Q: The target is a DUF6894 family protein from Sphingomonas sp., possibly a single domain of it: MKRYHFKTDEQSDVKGVRLADLAAVKCEAGKVAASILCAAADEVWQRCEWTVTVTDDFGVKVLELRIVATEGPAAA

The starting nanobody, numbered sequentially like the target, is: QVQLVESGGGSVQAGGSLRLSCAASGNVNSIQIMGWFRQAPGKEREGVAALDTNNGNTYYADSVKGRFTVSLDNAKNTVYLQMNSLKPEDTALYYCAARKVYWPHDPLDEDKYAYWGQGTQVTVSA

This is the structural model for those sequences.
Amino acid sequence: MKRYHFKTDEQSDVKGVRLADLAAVKCEAGKVAASILCAAADEVWQRCEWTVTVTDDFGVKVLELRIVATEGPAAA
Amino acid sequence: QVQLVESGGGSVQAGGSLRLSCAASGNVNSIQIMGWFRQAPGKEREGVAALDTNNGNTYYADSVKGRFTVSLDNAKNTVYLQMNSLKPEDTALYYCAARKVYWPHDPLDEDKYAYWGQGTQVTVSA
Repeated sequence: MKRYHFKTDEQSDVKGVRLADLAAVKCEAGKVAASILCAAADEVWQRCEWTVTVTDDFGVKVLELRIVATEGPAAA
Repeated sequence: QVQLVESGGGSVQAGGSLRLSCAASGNVNSIQIMGWFRQAPGKEREGVAALDTNNGNTYYADSVKGRFTVSLDNAKNTVYLQMNSLKPEDTALYYCAARKVYWPHDPLDEDKYAYWGQGTQVTVSA
């Protein structure tokens, strides 16, 4: 297992977590992103874009998920 | 914003039981994980138990496994910590805490917990 570090725009991960493979990393990144949409919806809509980034122990990017939220004219 | 209020602390003799409650209010739908932490005098705060509010998974520190049980009452937005077979070393100020974002981190690590209660004292006499 390798160690991976998850980061959002608001928080970063010093300790990291060991995961079996890239499929597991993608699954966990998806869970982080989904929880942002559910738990912090007001913050996501105010920022317009929110990012979940995963790096390895060397700081090299493994993947990035970007969430883009826009309000249409009817929201005004 | 989420507000957490603990209750149920008190004094008990070794071998006894207590049940702690943590009532959540405010934006409770944002809560992903509820955790119980404790701090004995002169020691660092440590994770005791946690519960994932979406799937019901529970997590326990080795020192309390088999003795403590965490549970959730969704209707009341209240998490309980049932503490059985209490020992003097369980004496501490117990905190309820919550995370609003899922993290693949150890749920007993207090890092990433954004909301905290005031604490409730548990005293276990020999």

A: Every structure and effect on binding here is a computational call from a prediction model, not a measurement.

Q: Briefly: binder changes Lys100Phe + Tyr102Val + Pro104Met + Asp109Thr and binding?

A: They are predicted to impair it, leaving no reliable pose. All lie in CDR3. Lys100 and Asp109 form salt bridges with the target's Glu43 and Lys15, which neutral replacements cannot make. Tyr102 hydrogen-bonds to the target's Glu28, and Pro104 rests against its Phe6, Val17 and Glu28. No single change can be blamed.

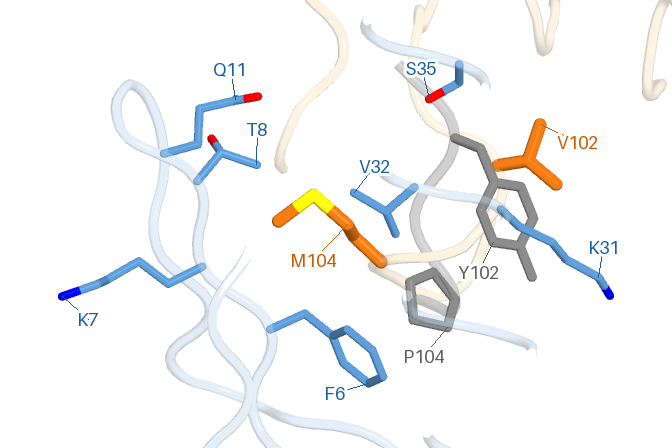
Pro104Met and Tyr102Val laid onto the earlier pose near target Phe6, Lys31 and Val32, with old side chains gray, new ones orange and target residues blue. Here and below, any dashes link polar atoms that lie close in one sampled model; the text goes by what most predictions agree on, which may be fewer bonds.

Q: Does Lys100Asn + Val101Ser + Tyr102Gln reduce the binder's affinity?

A: Yes, predicted affinity decreases, and the pose becomes uncertain. Val101 lies against the target's Ile36, and Tyr102 covers its Lys31 and Val32. Polar replacements probably suit this helix face less well, and the charge at 100 goes too.

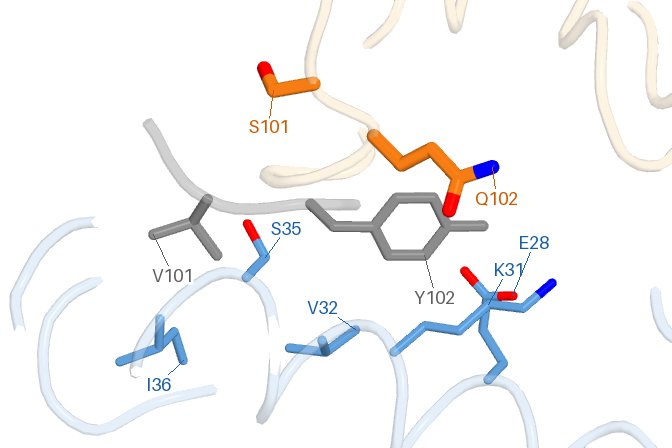
Tyr102Gln and Val101Ser beside target Glu28, Val32 and Ile36.

Q: Can the Tyr102Asp + Pro104Ile + Asp109Glu variant out-bind the running best?

A: No, it is predicted to fall short, with no dependable placement. Aspartate would bring a negative charge toward the target's Glu28, while losing proline may loosen the loop.

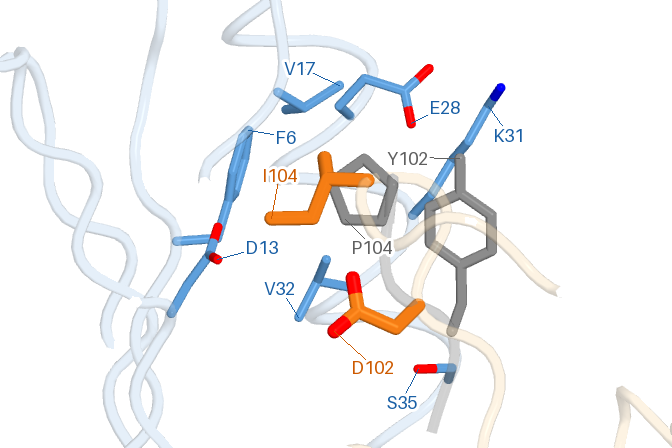
Pro104Ile and Tyr102Asp laid onto the earlier pose near target Phe6, Val17 and Glu28.

Q: Characterise the effect of Trp103Leu + His105Gln on binding.

A: Unfavourable: modelled binding suffers and the pose is unresolved. In CDR3, Trp103 lies against the target's Phe6, Thr8 and Gln11, and His105 hydrogen-bonds to its Asp13. The replacements may lack the flat surfaces those rings supply.

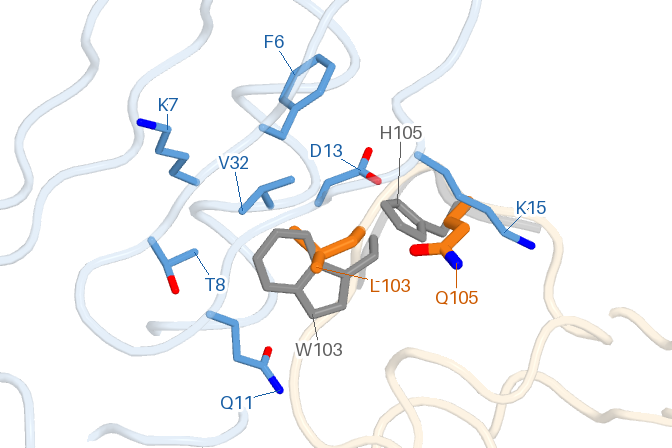
Trp103Leu and His105Gln near target Phe6, Thr8 and Asp13.

Q: Were the binder to carry Lys100Asn + Tyr102Asp + Asp109Lys, how would it fare?

A: Likely worse than the running best, as the model cannot place it firmly. Both salt bridges lose their binder partners, and the new charges could repel the target's Glu28 and Lys15.

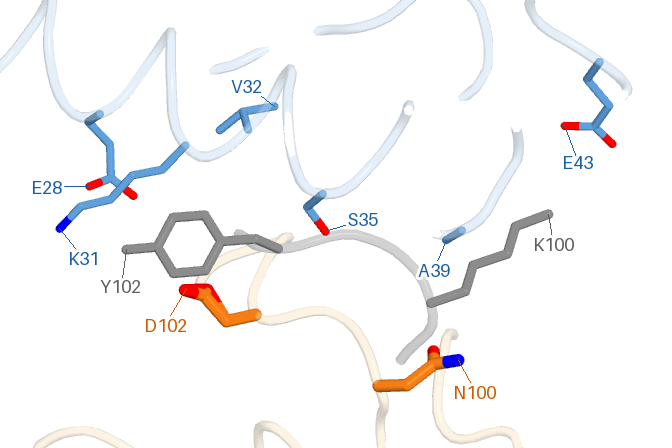
Tyr102Asp and Lys100Asn near target Glu28, Val32 and Glu43.

Q: Briefly: Val101Gly + Tyr102Trp + Pro104Ala + Lys112Tyr and binding?

A: They impair predicted binding, and no clear pose emerges. Glycine and alanine offer less packing surface and more flexibility, and tryptophan lacks tyrosine's hydroxyl. Lys112, in CDR3, also gives up its hydrogen bond to the backbone of target Ser12.

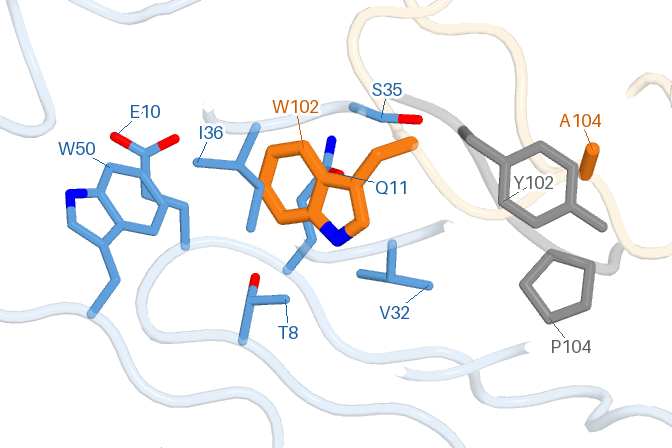
Tyr102Trp and Pro104Ala with target Thr8, Val32 and Ile36.

Q: Does Ser30Asp + Val101Ala + Tyr102Arg + Asp109Glu reduce affinity?

A: Yes, computed affinity drops, with the placement in doubt. Ser30, in CDR1, touches the target's Ala39, which offers aspartate no charge partner. Arginine could pair with the target's Glu28, but would also approach its Lys31.

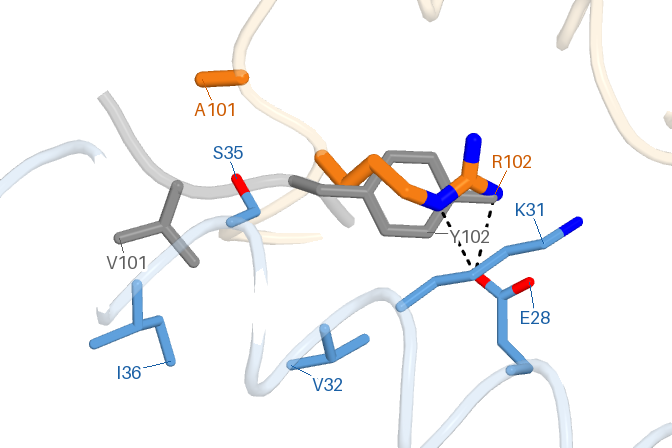
Tyr102Arg and Val101Ala beside target Glu28, Lys31 and Ile36.

Q: Can Gln32Asn + Asn54Gly + Trp103Leu out-bind the running best?

A: No, it falls short in the prediction and has no settled pose. The binder's Gln32, in CDR1, only grazes target Ser35, and Asn54, in CDR2, has no lasting contact. Losing the ring at 103 is the likeliest cause, though it is not isolated.

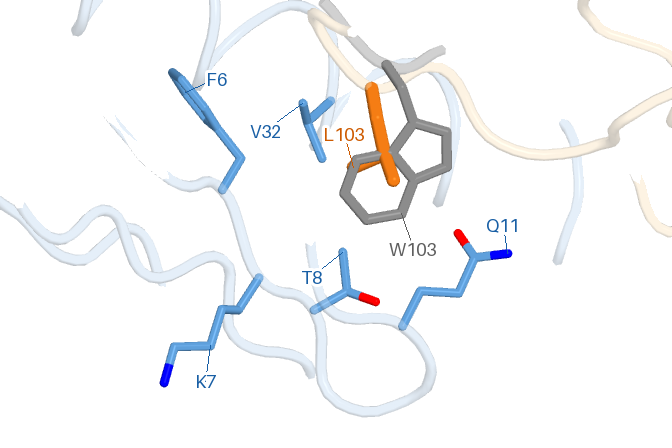
Trp103Leu near target Phe6, Thr8 and Gln11.

Q: Characterise the effect of Ser30Asp + Val101Ile + Tyr102Arg + Trp103Leu.

A: Unfavourable: predicted binding suffers, without a trustworthy pose. Isoleucine keeps the hydrophobic character facing target Ile36, but the neighbouring aromatic rings both disappear, plausibly removing much of the loop's grip.

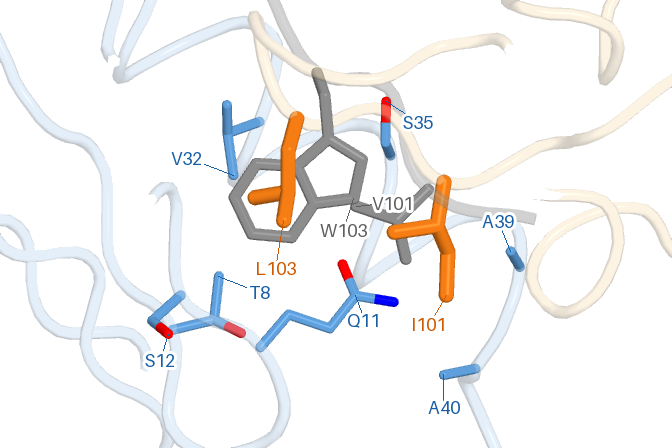
Trp103Leu and Val101Ile near target Thr8, Gln11 and Val32.

Q: With Tyr102Asp + Asp109Glu, how would the binder fare?

A: Likely worse, and the model finds no convincing arrangement. Glu109 keeps the charge that complements target Lys15, so suspicion falls mainly on trading tyrosine for a short acid beside target Glu28.

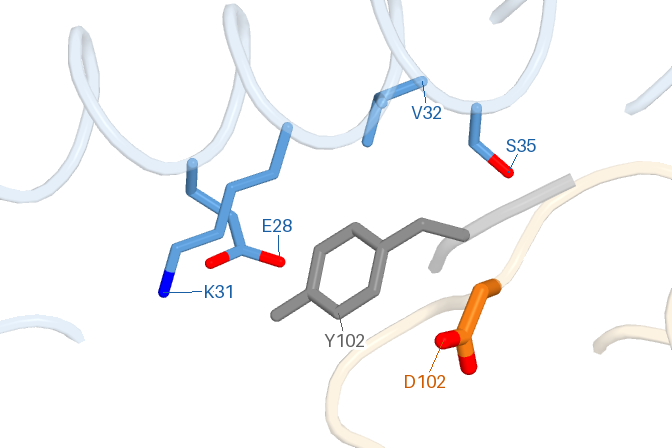
Tyr102Asp beside target Glu28, Lys31, Val32 and Ser35.

Q: Briefly: Val101Ile + Trp103Gly + His105Tyr and binding?

A: They are expected to impair it, and the pose is indeterminate. Glycine leaves no side chain against target Phe6 and Thr8, and tyrosine may be too long to reproduce histidine's bond to target Asp13.

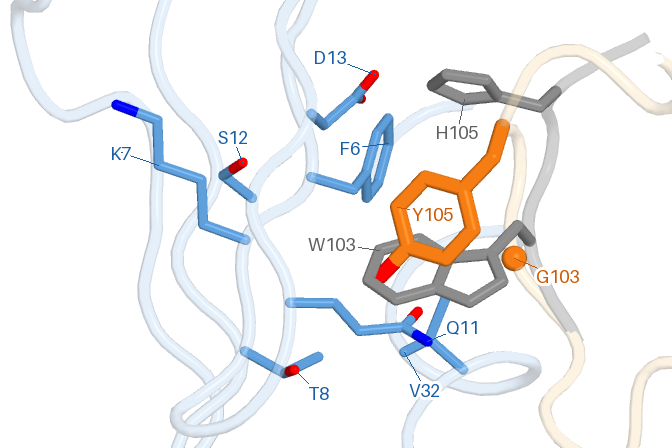
His105Tyr and Trp103Gly near target Phe6, Thr8 and Asp13.

Q: Does Val101Pro + Asp109Thr reduce affinity?

A: Yes, modelled affinity decreases, with no secure placement. Proline may distort the backbone beside target Ile36, and threonine cannot form the salt bridge to target Lys15. Either could be responsible.

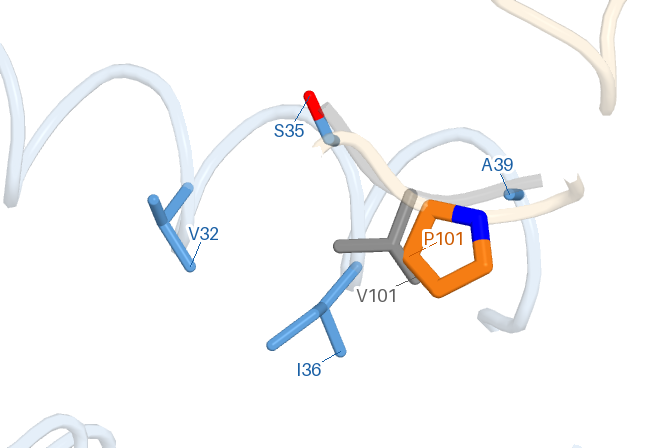
Val101Pro near target Ser35, Ile36 and Ala39.

Q: Can Lys100Arg + Val101Ile + Lys112Arg out-bind the running best?

A: Yes, by a large predicted margin, and all are carried forward. Arg100 exchanges the salt bridge with target Glu43 for a hydrogen bond to the Ala39 backbone. Ile101 still meets target Ile36. Arg112 bonds to the target's backbone at Phe6 instead of Ser12 and leans on Asp13. Trp103 trades target Gln11 for Val32, and His105 reaches target Val17. Larger side chains of the same character may fit more snugly, but the credit is shared.

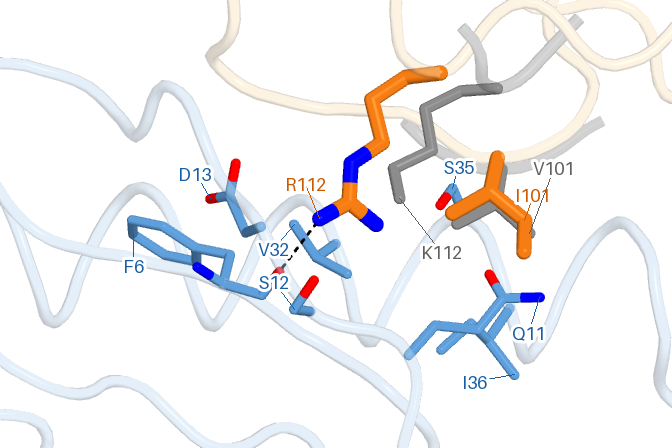
Lys112Arg and Val101Ile near target Phe6, Asp13 and Ile36.

Q: Characterise the effect of Gln32Asn + Asn54Gly + Trp103Ile + His105Tyr.

A: Strongly unfavourable: predicted binding suffers and the pose dissolves into uncertainty. In the running best, Gln32 touches target Ser35, Trp103 spans target Phe6, Lys7, Thr8 and Val32, and His105 nestles against target Asp13, Gly16 and Val17. Isoleucine probably cannot cover the same patch, and tyrosine may crowd the histidine site.

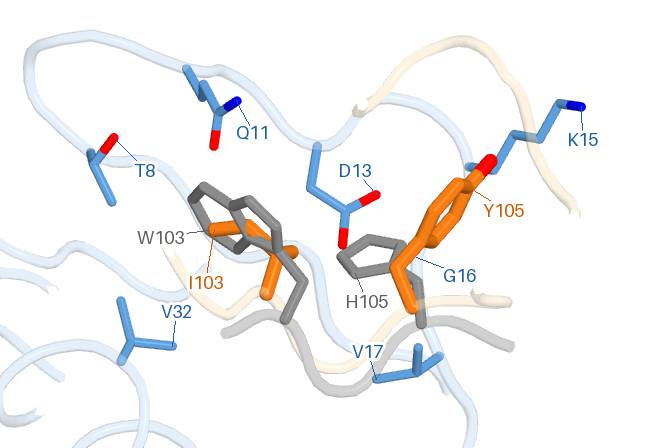
Trp103Ile and His105Tyr near target Thr8, Asp13, Val17 and Val32.

Q: With Pro104Arg + His105Asn, how would the binder fare?

A: Likely far worse, with no credible pose. Arginine puts a long, charged chain where compact proline meets target Phe6 and Val17. Asparagine can hydrogen-bond, but may not replace histidine's packing.

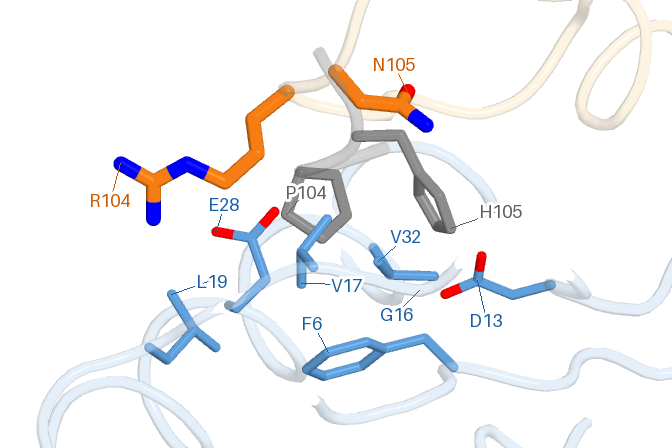
Pro104Arg and His105Asn near target Phe6, Asp13, Val17 and Glu28.

Q: Briefly: Val28Thr + Asn54Gly + Trp103Phe + Ala114Leu and binding?

A: They improve predicted binding, and all are kept. Phe103 retains target Phe6, Thr8 and Val32, suggesting that a smaller aromatic ring suffices. Leu114, in CDR3, reaches target Gln11, where alanine had no steady contact. Binder positions 28, in CDR1, and 54 stay off the interface.

Arg100 swaps its bond to target Ala39 for a salt bridge with target Glu10. Tyr102 loses its packing against target Glu28, and the binder's Asp111 meets target Lys15 but nears the like-charged Asp13. The gain cannot be assigned to one change.

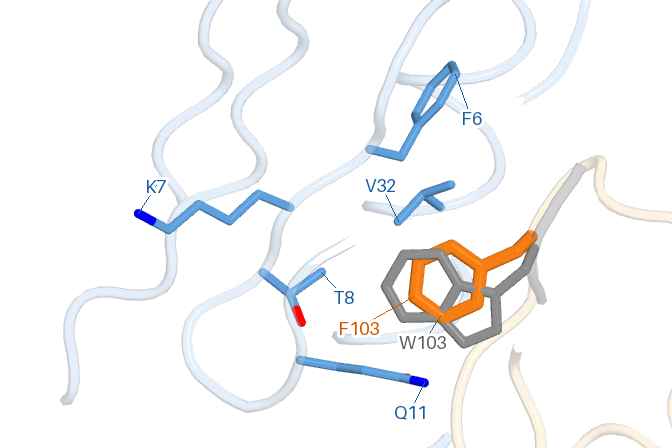
Trp103Phe near target Phe6, Thr8 and Val32.

Q: Does Phe103Tyr + Leu114Ile reduce affinity?

A: No, predicted affinity increases, giving a new running best. Tyr103 gives up packing with target Phe6 and Val32, but stays against Thr8 and hydrogen-bonds to Thr8 and Glu10. Ile114 shifts from target Gln11 to Glu10, which Ile101 now also touches. Tyr102 regains its packing with target Glu28, while Arg112 loses its bond to target Phe6. The added hydroxyl plausibly suits this polar loop, though Ile114 may contribute.

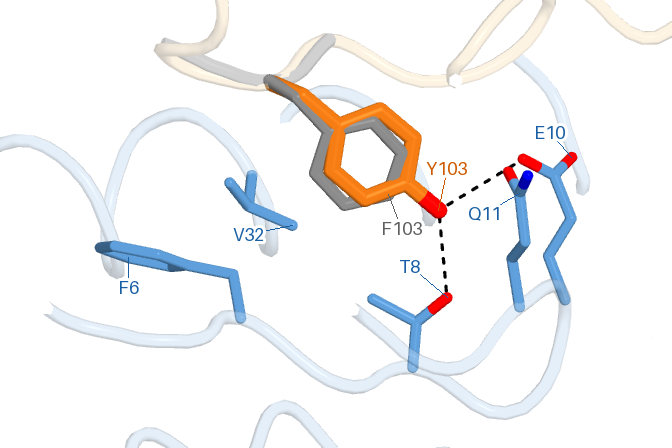
Phe103Tyr near target Phe6, Thr8 and Glu10.

Q: Can Arg99Ile + Tyr103Phe out-bind the running best?

A: No, it is predicted to fall far short, and its placement is unreliable. Phenylalanine cannot make the hydroxyl's bonds to target Thr8 and Glu10. Yet Phe103 held a pose earlier, so the contacts do not fully explain this. Arg99 has no steady target contact, but may support the shape of CDR3.

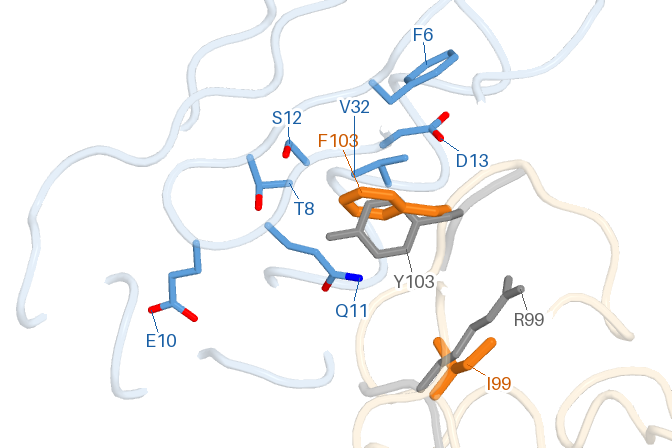
Tyr103Phe and Arg99Ile near target Thr8, Glu10 and Asp13.

Q: Characterise the effect of Ser30Met + Ile101Tyr + His105Thr.

A: Strongly unfavourable: computed binding suffers, although a pose remains. Met30 only brushes target Ala39 and Glu43. Tyr101 keeps target Ile36 and Trp50 and adds Ala39 and Ala40, but leaves Glu10. Thr105 loses the hydrogen bond to target Asp13 and the packing with Val17. Tyr103 picks up target Val32, but both it and Ile114 lose hold of Glu10. The extra packing apparently cannot offset the lost anchors.

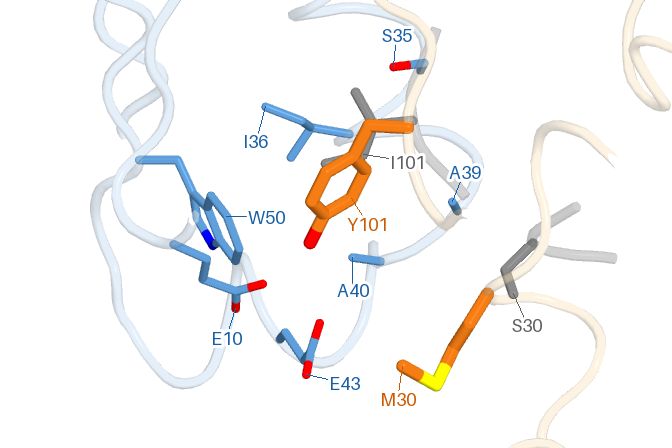
Ile101Tyr and Ser30Met near target Glu10, Ile36, Ala39 and Trp50.

Q: Which design is best overall?

A: The one from the Phe103Tyr + Leu114Ile step. It is predicted to bind far better than the start, with moderate confidence in its interface. It carries Val28Thr + Asn54Gly + Lys100Arg + Val101Ile + Trp103Tyr + Lys112Arg + Ala114Ile: QVQLVESGGGSVQAGGSLRLSCAASGNTNSIQIMGWFRQAPGKEREGVAALDTGNGNTYYADSVKGRFTVSLDNAKNTVYLQMNSLKPEDTALYYCAARRIYYPHDPLDEDRYIYWGQGTQVTVSA

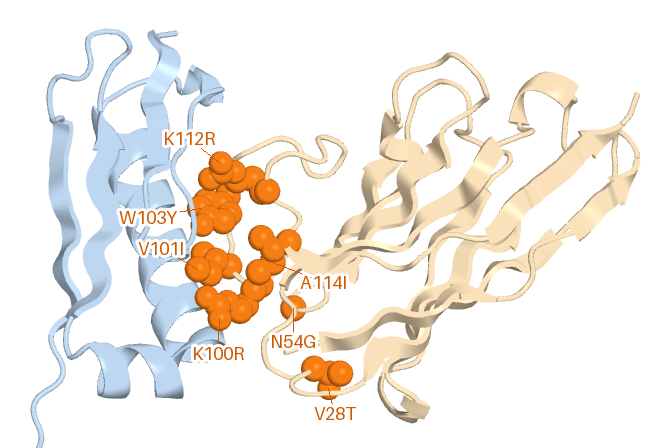
The final complex, with the target pale blue, the binder pale orange and side chains that differ from the start as orange spheres.

Q: What does this target want from a binder?

A: The predictions favour an interface carried by CDR3. Along the target's helix, they favour tyrosine at binder position 102, covering Lys31 and Val32 and hydrogen-bonding to Glu28 and, through the backbone, Ser35. Position 101 suits a branched hydrophobic side chain against target Ile36 and Trp50, and 104 a compact proline against target Phe6 and Val17.

The target's polar residues call for matching partners: Arg100 for Glu10 and Glu43, Tyr103 for Thr8 and Glu10, His105 for Asp13, and Asp109 for Lys15. The binder's Arg112 bonds to the backbone of target Ser12, and Ile114 rests against target Glu10.

The predictions disfavour designs that replace Tyr102, Pro104, His105 or Asp109, put a non-aromatic residue at 103, or remove the positive charge at 99 or 100. Since every change came with others, these preferences remain inferences.